# Side-chain swaps in a minibinder against a Lonsdalea protein

The target was an alanyl-tRNA synthetase class IIc N-terminal domain-containing protein from Lonsdalea.

Target sequence, possibly a single domain: MYDRNRSDSTLYRRDIAVFDKTVFYAESGGQTSDIGCINGNDVIDVQKKLGELFSVRNKKVNVSGVKINTRIIHTFSNDVDFNSGDKVKMKIDWGRRYKIMKHHTLSHFLFHAFNTVLNRYNVDIFLKGCSINEERASYSLTNKITDEQLAEIKNLLR

Starting minibinder: MKKYYPFDFGGFIIEQDDGSIILFSYKDINIEKLDKMLEEMKKDLSKEEYEFLKKQVEDLKKN

All structures and changes in binding described here were predicted by computation, not measured.

## The binder's helices

The first variant, L60->N in the binder's second helix, left predicted binding about the same. The leucine had rested against target Y98, M101, K102 and T105, with a backbone hydrogen bond to Y98. The polar asparagine only grazed Y98 and K102, and the binder took a different pose. The contacts did not explain why this cost so little. The starting sequence remained the working design.

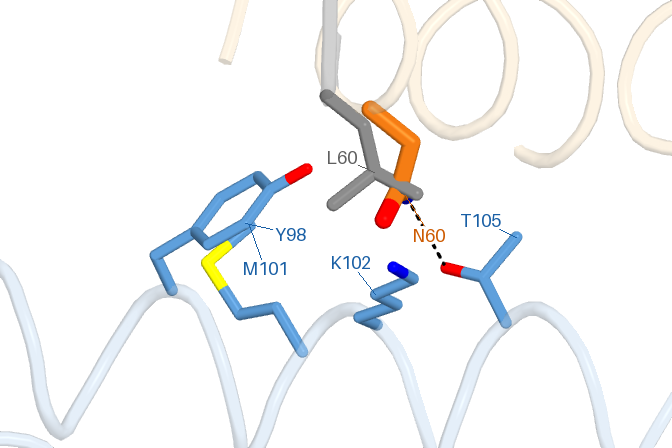
The L60->N swap beside target Y98, M101, K102 and T105, with the old side chain in gray, the new one in orange and target residues in blue. In every panel, a dashed line is a polar contact in that particular model; the description keeps to bonds found in a majority of the models.

M37->L, in the first helix, was predicted to strengthen binding. Both side chains lay against target F109 and L157, so the less flexible leucine may simply have suited the same hydrophobic patch better. Elsewhere, binder Y5 reached target K154, binder L23 met target F111, and the backbone of binder D18 hydrogen-bonded to target K144. Losses included the salt bridge from binder K3 to target D147. The swap entered the working design.

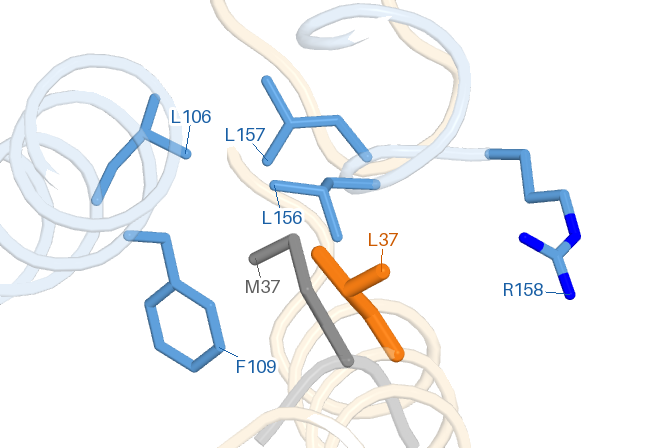
M37->L with target L106, F109, L156, L157 and R158.

A turn earlier in that helix, L34->I greatly reduced predicted binding. The leucine had leaned on target F109, but the variant could not be placed reliably on the target, leaving no new contacts to compare. Isoleucine is also hydrophobic, but it branches next to the backbone, which may have suited the helix or its packing poorly. L34 stayed.

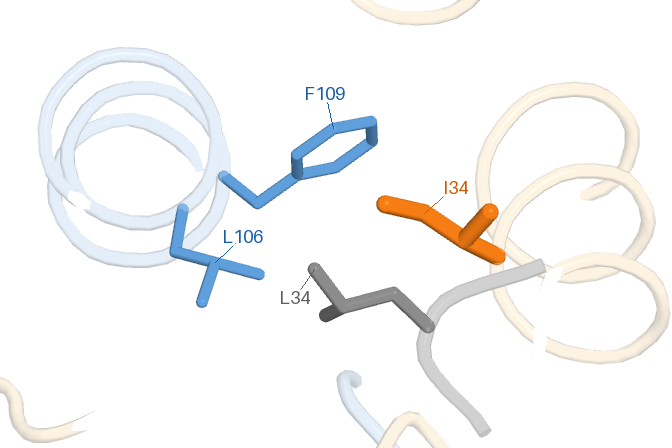
L34->I with target L106 and F109.

## The second strand and the loops

The paired swaps K27->Y/I29->L, in the loop after the second strand, were predicted to weaken binding. Binder K27 had shared a main-chain hydrogen bond with target E135, whereas the tyrosine found no lasting partner. Binder I29 had touched target K102, H103 and L106, and leucine kept only L106 in a different pose. Either swap could have disturbed the seating of the loop, and neither was kept.

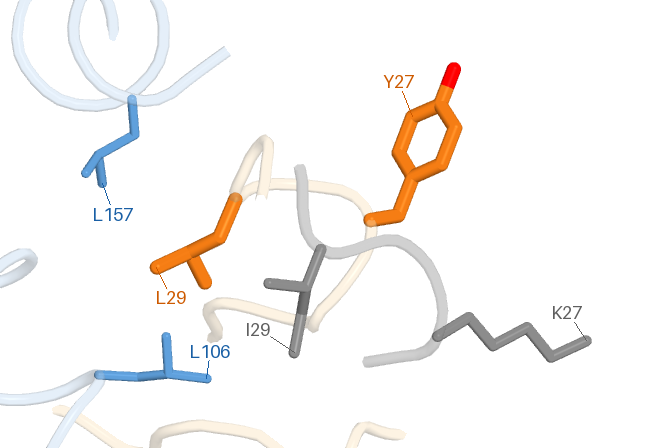
K27->Y/I29->L near target L106 and L157, with the old binder superimposed on the new pose.

With S20->T in the second strand, predicted binding improved. Serine had brushed target L141 through K144; in a shifted pose, threonine brushed S138 through S140. Binder I21 gained a main-chain hydrogen bond with target Y139, binder D8 met target R158, and the salt bridge to target D147 returned. Binder I13 left target F114 and L150, and the bond to target K144 disappeared.

Threonine's branched side chain favors an extended backbone, so the benefit plausibly came from how the binder's strand paired with the target's, more than from direct contact. T20 joined L37 in the working design.

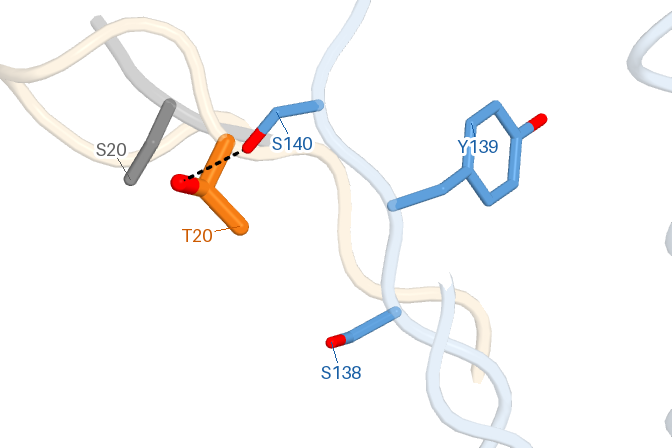
S20->T beside target S138, Y139 and S140, with the old binder overlaid on the new pose.

F7->R, in the binder's N-terminal loop, reduced predicted binding. The phenyl ring had nestled against target L110, K154 and L157, while arginine only skimmed target R136 in a different pose. A charged group was probably a poor substitute on a surface formed by leucines and the hydrocarbon stem of a lysine. F7 was retained.

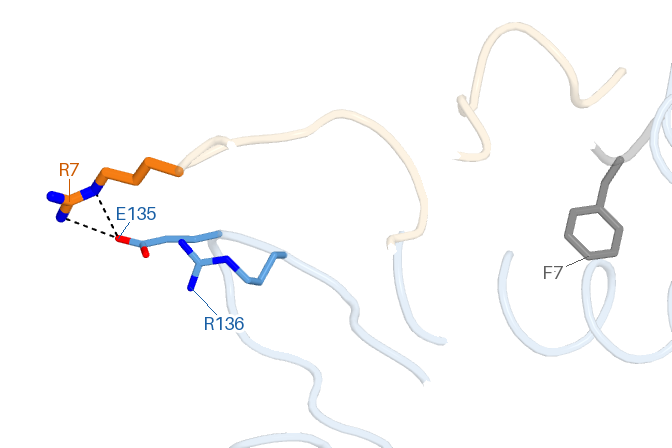
F7->R with target E135 and R136, the old binder aligned to the new pose.

In the same loop, F9->Y was predicted to weaken binding sharply. Either ring contacted target L106, but the pose shifted: binder F7 lost target K154 and L157, and binder D8 lost target R158. The added hydroxyl may have been hard to accommodate in nonpolar surroundings, displacing the neighboring residues. The swap was dropped.

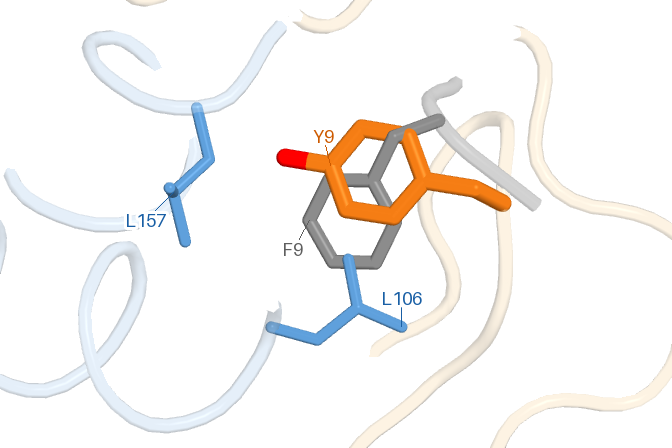
F9->Y with target L106 and L157.

Y5->F/I21->V, which altered that loop and the second strand together, lowered predicted binding. Binder Y5 had lain against target L150 and K154, and binder I21 had touched target F114 while pairing with the backbone of target Y139. Neither replacement held a stable contact. As the pose moved, binder Q16 picked up target K144 and I145, but binder F7 and F9 lost target L110 and L106, respectively. Reduced hydrophobic coverage was a possible cause, though it could not be assigned to one swap. Both were set aside.

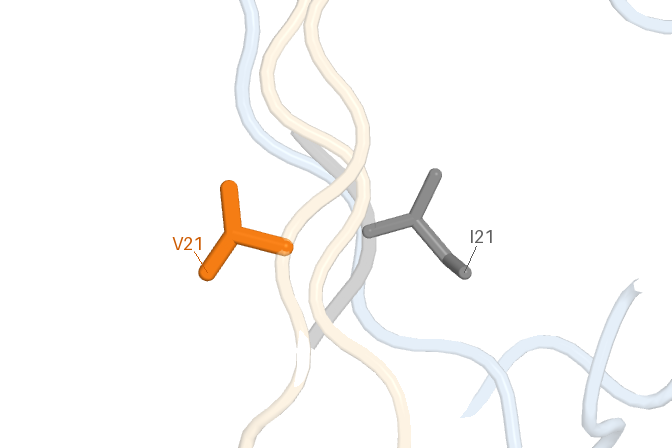
I21->V with the old binder overlaid on the new pose and no target residue near enough to draw.

Predicted binding was also reduced by F9->Y/F24->L, another pairing of loop and strand swaps. The binder sat differently, with position 9 moving from target L106 to a faint contact with E135, and position 24 from target R136 to K154. This fitted the idea that tyrosine was unsuited to position 9, but the rearrangement obscured the leucine's own role. The working design kept both phenylalanines.

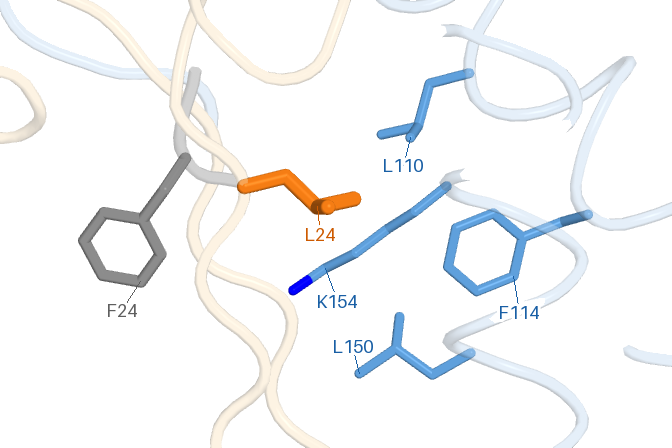
F24->L with target L110, F114, L150 and K154, the old binder superimposed on the new pose.

Within the second strand, I21->V/S25->A caused a large drop in predicted binding. Binder S25 had hydrogen-bonded to target K102 and H103. Alanine, which has no hydroxyl, instead sat against target H103, L106 and A137 and paired with the A137 backbone. Valine at binder position 21 kept target F114 and added I145, but its backbone partner changed from Y139 to L141. The salt bridge to target D147 was also lost. The strand seemed to have slipped, and new hydrophobic contacts apparently did not compensate. Neither swap was isolated, and the variant was discarded.

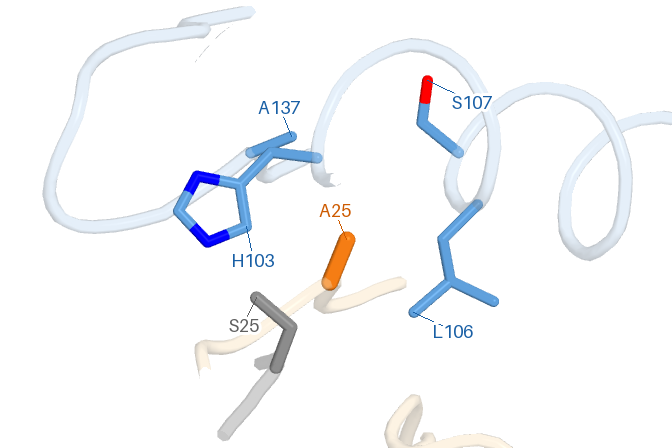
S25->A among target H103, L106, S107 and A137, with the old binder aligned to the new pose.

I29->K, in the loop following that strand, was predicted to weaken binding severely. Isoleucine had rested on target K102, whereas lysine made no persistent contact. Nearby, hydrogen bonds from binder S25 to target H103 and from the binder Y26 backbone to target K102 vanished. Placing a positive charge beside K102 may have both removed nonpolar packing and introduced repulsion. I29 stayed.

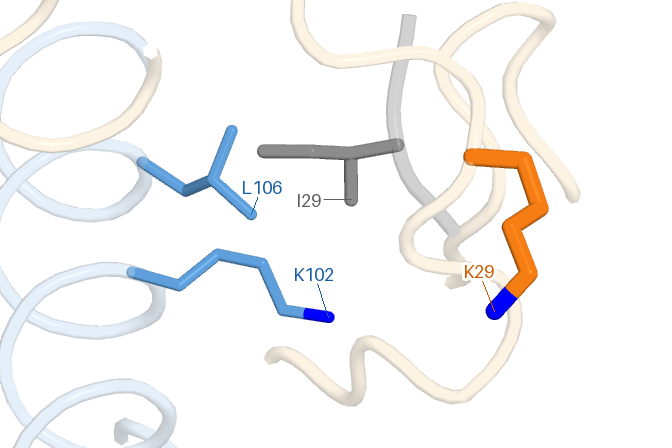
I29->K with target K102 and L106.

## Helix and strand contacts

In the first helix, K33->N reduced predicted binding. The lysine had run alongside target R158 and hydrogen-bonded to its backbone. Asparagine made no steady contact, probably because it was too short to span the gap. Binder F7 also lost target L110, and binder S25 and Y26 lost their hydrogen bonds to target K102. The lysine was kept.

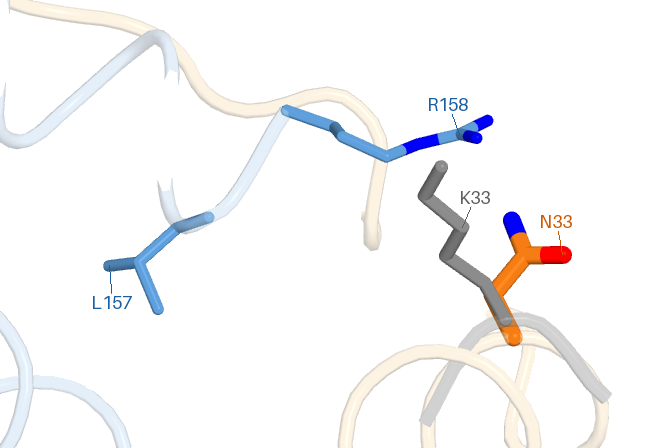
K33->N near target L157 and R158.

Predicted binding was essentially unchanged by V57->I in the second helix. Both residues touched target F109, suggesting room for an extra carbon but little to gain from it. The working design retained valine.

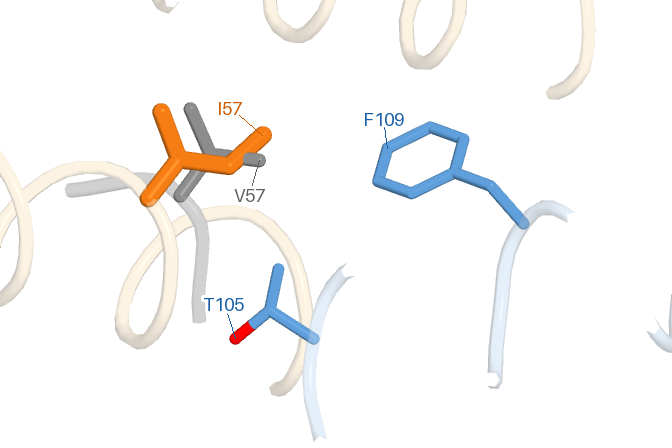
V57->I beside target T105 and F109.

L23->S, in the second strand, was predicted to weaken binding greatly. Leucine had fitted against target L106, S107 and A137 while pairing with the A137 backbone; serine contacted only S138. The pose shifted, giving binder T20 hydrogen bonds to target L141 and I145 but pulling binder F7 off target L110 and L157. The leucine likely anchored the strand between the target's helix and strand, a space that a small polar residue could not fill. The swap was rejected.

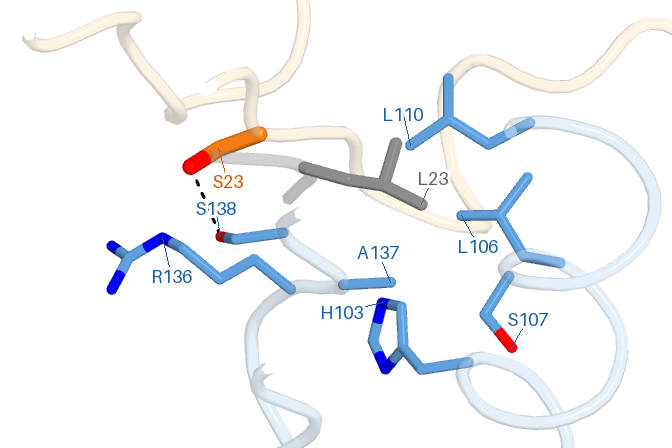
L23->S among target residues including L106, S107, L110, A137 and S138.

Near the end of the second helix, D59->E made no appreciable difference to predicted binding. Both acids made only glancing contact with target M101, as might be expected of a peripheral position where the charge was preserved. D59 remained.

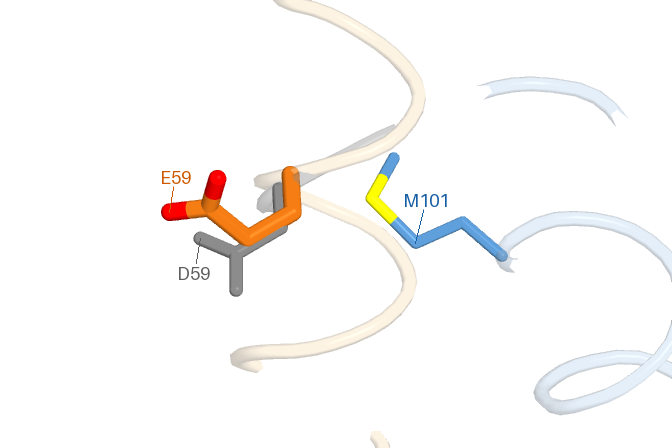
D59->E next to target M101.

## The N-terminal loop and the strands

The loop swaps P6->I/D8->Q strongly reduced predicted binding. Proline had contacted target K154, while isoleucine met L157. Glutamine kept the aspartate's contact with target R158 and added L157. Meanwhile binder Y5, F7 and K33 lost their packing against target L150, K154 and R158, respectively. Removing proline may have loosened the loop, and removing a negative charge may have lessened attraction to R158, but the effects could not be separated. Neither swap was adopted.

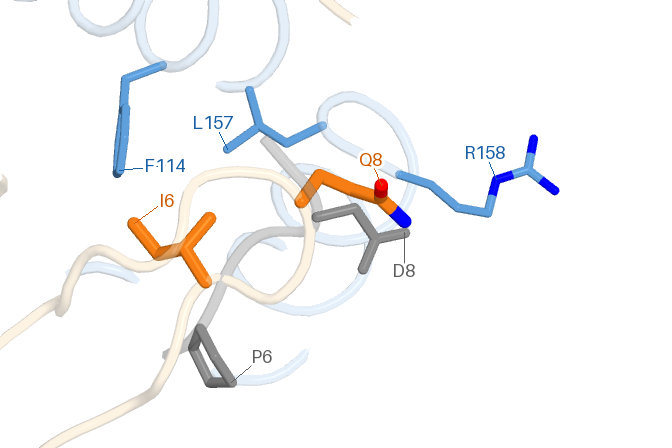
P6->I/D8->Q with target F114, L157 and R158, the old binder overlaid on the new pose.

E15->V/I21->V, in the first and second strands, was predicted to strengthen binding. Glutamate had only skirted target K144, I145 and L150, whereas valine settled against L150. Binder V21 kept the contact with target F114 and the main-chain bond to Y139, and added packing against Y139 and L141. Binder L53 also gained target F109.

Valine suits both strands and nonpolar surfaces, which may explain the gain. However, I21->V had also appeared in two variants with reduced predicted binding, and E15->V was never tried alone, so the credit belonged to the pair. Both entered the working design.

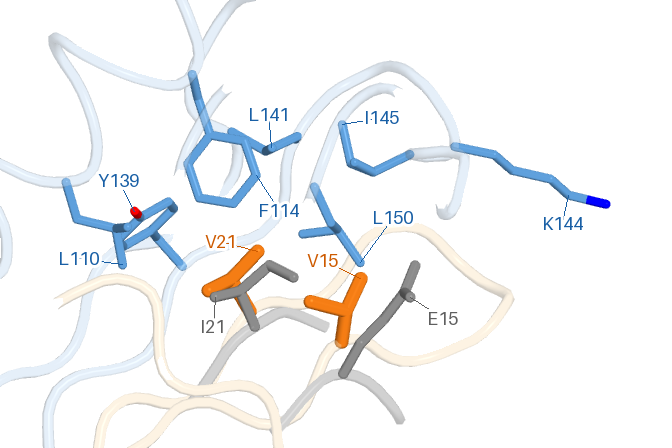
E15->V/I21->V among target residues including F114, Y139, L141 and L150.

## The whole interface

The best design combined E15->V/S20->T/I21->V/M37->L. Its predicted binding was much improved over the start, and its interface was modelled with confidence.

Final sequence: MKKYYPFDFGGFIIVQDDGTVILFSYKDINIEKLDKLLEEMKKDLSKEEYEFLKKQVEDLKKN

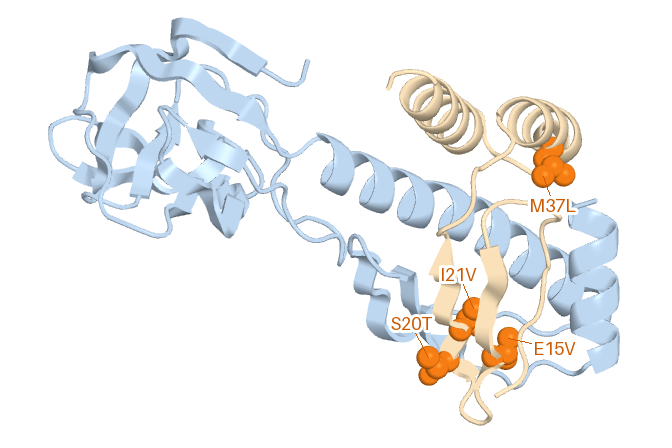
The final complex, with the target in pale blue, the binder in pale orange and side chains that differ from the start as orange spheres.

The predictions favored a binder that covered the target's hydrophobic helical surface while pairing with its strand. Binder L34, L37, L38, M41, L53 and V57 surrounded target F109, and the phenyl rings of binder F7 and F9 covered target L110, L157 and L106. The backbones of binder G19, V21 and L23 paired with target L141, Y139 and A137. Here the preferred side chains were threonine at 20, a bulky nonpolar leucine at 23, and valines together at 15 and 21. At the edges, the predictions favored keeping nonpolar I29 against target K102 and a long lysine at 33, and, less certainly, serine at 25 near target H103.

The predictions argued against charge at binder positions 7 and 29, a hydroxyl on the ring at 9, a small polar residue at 23, isoleucine at 34, and the combined swap P6->I/D8->Q. The swaps tried at 57, 59 and 60 mattered little. Many unfavorable variants also lost contacts beyond the swapped site, so the predictions appeared to favor side chains that fitted locally while leaving the neighboring loops and strand seated.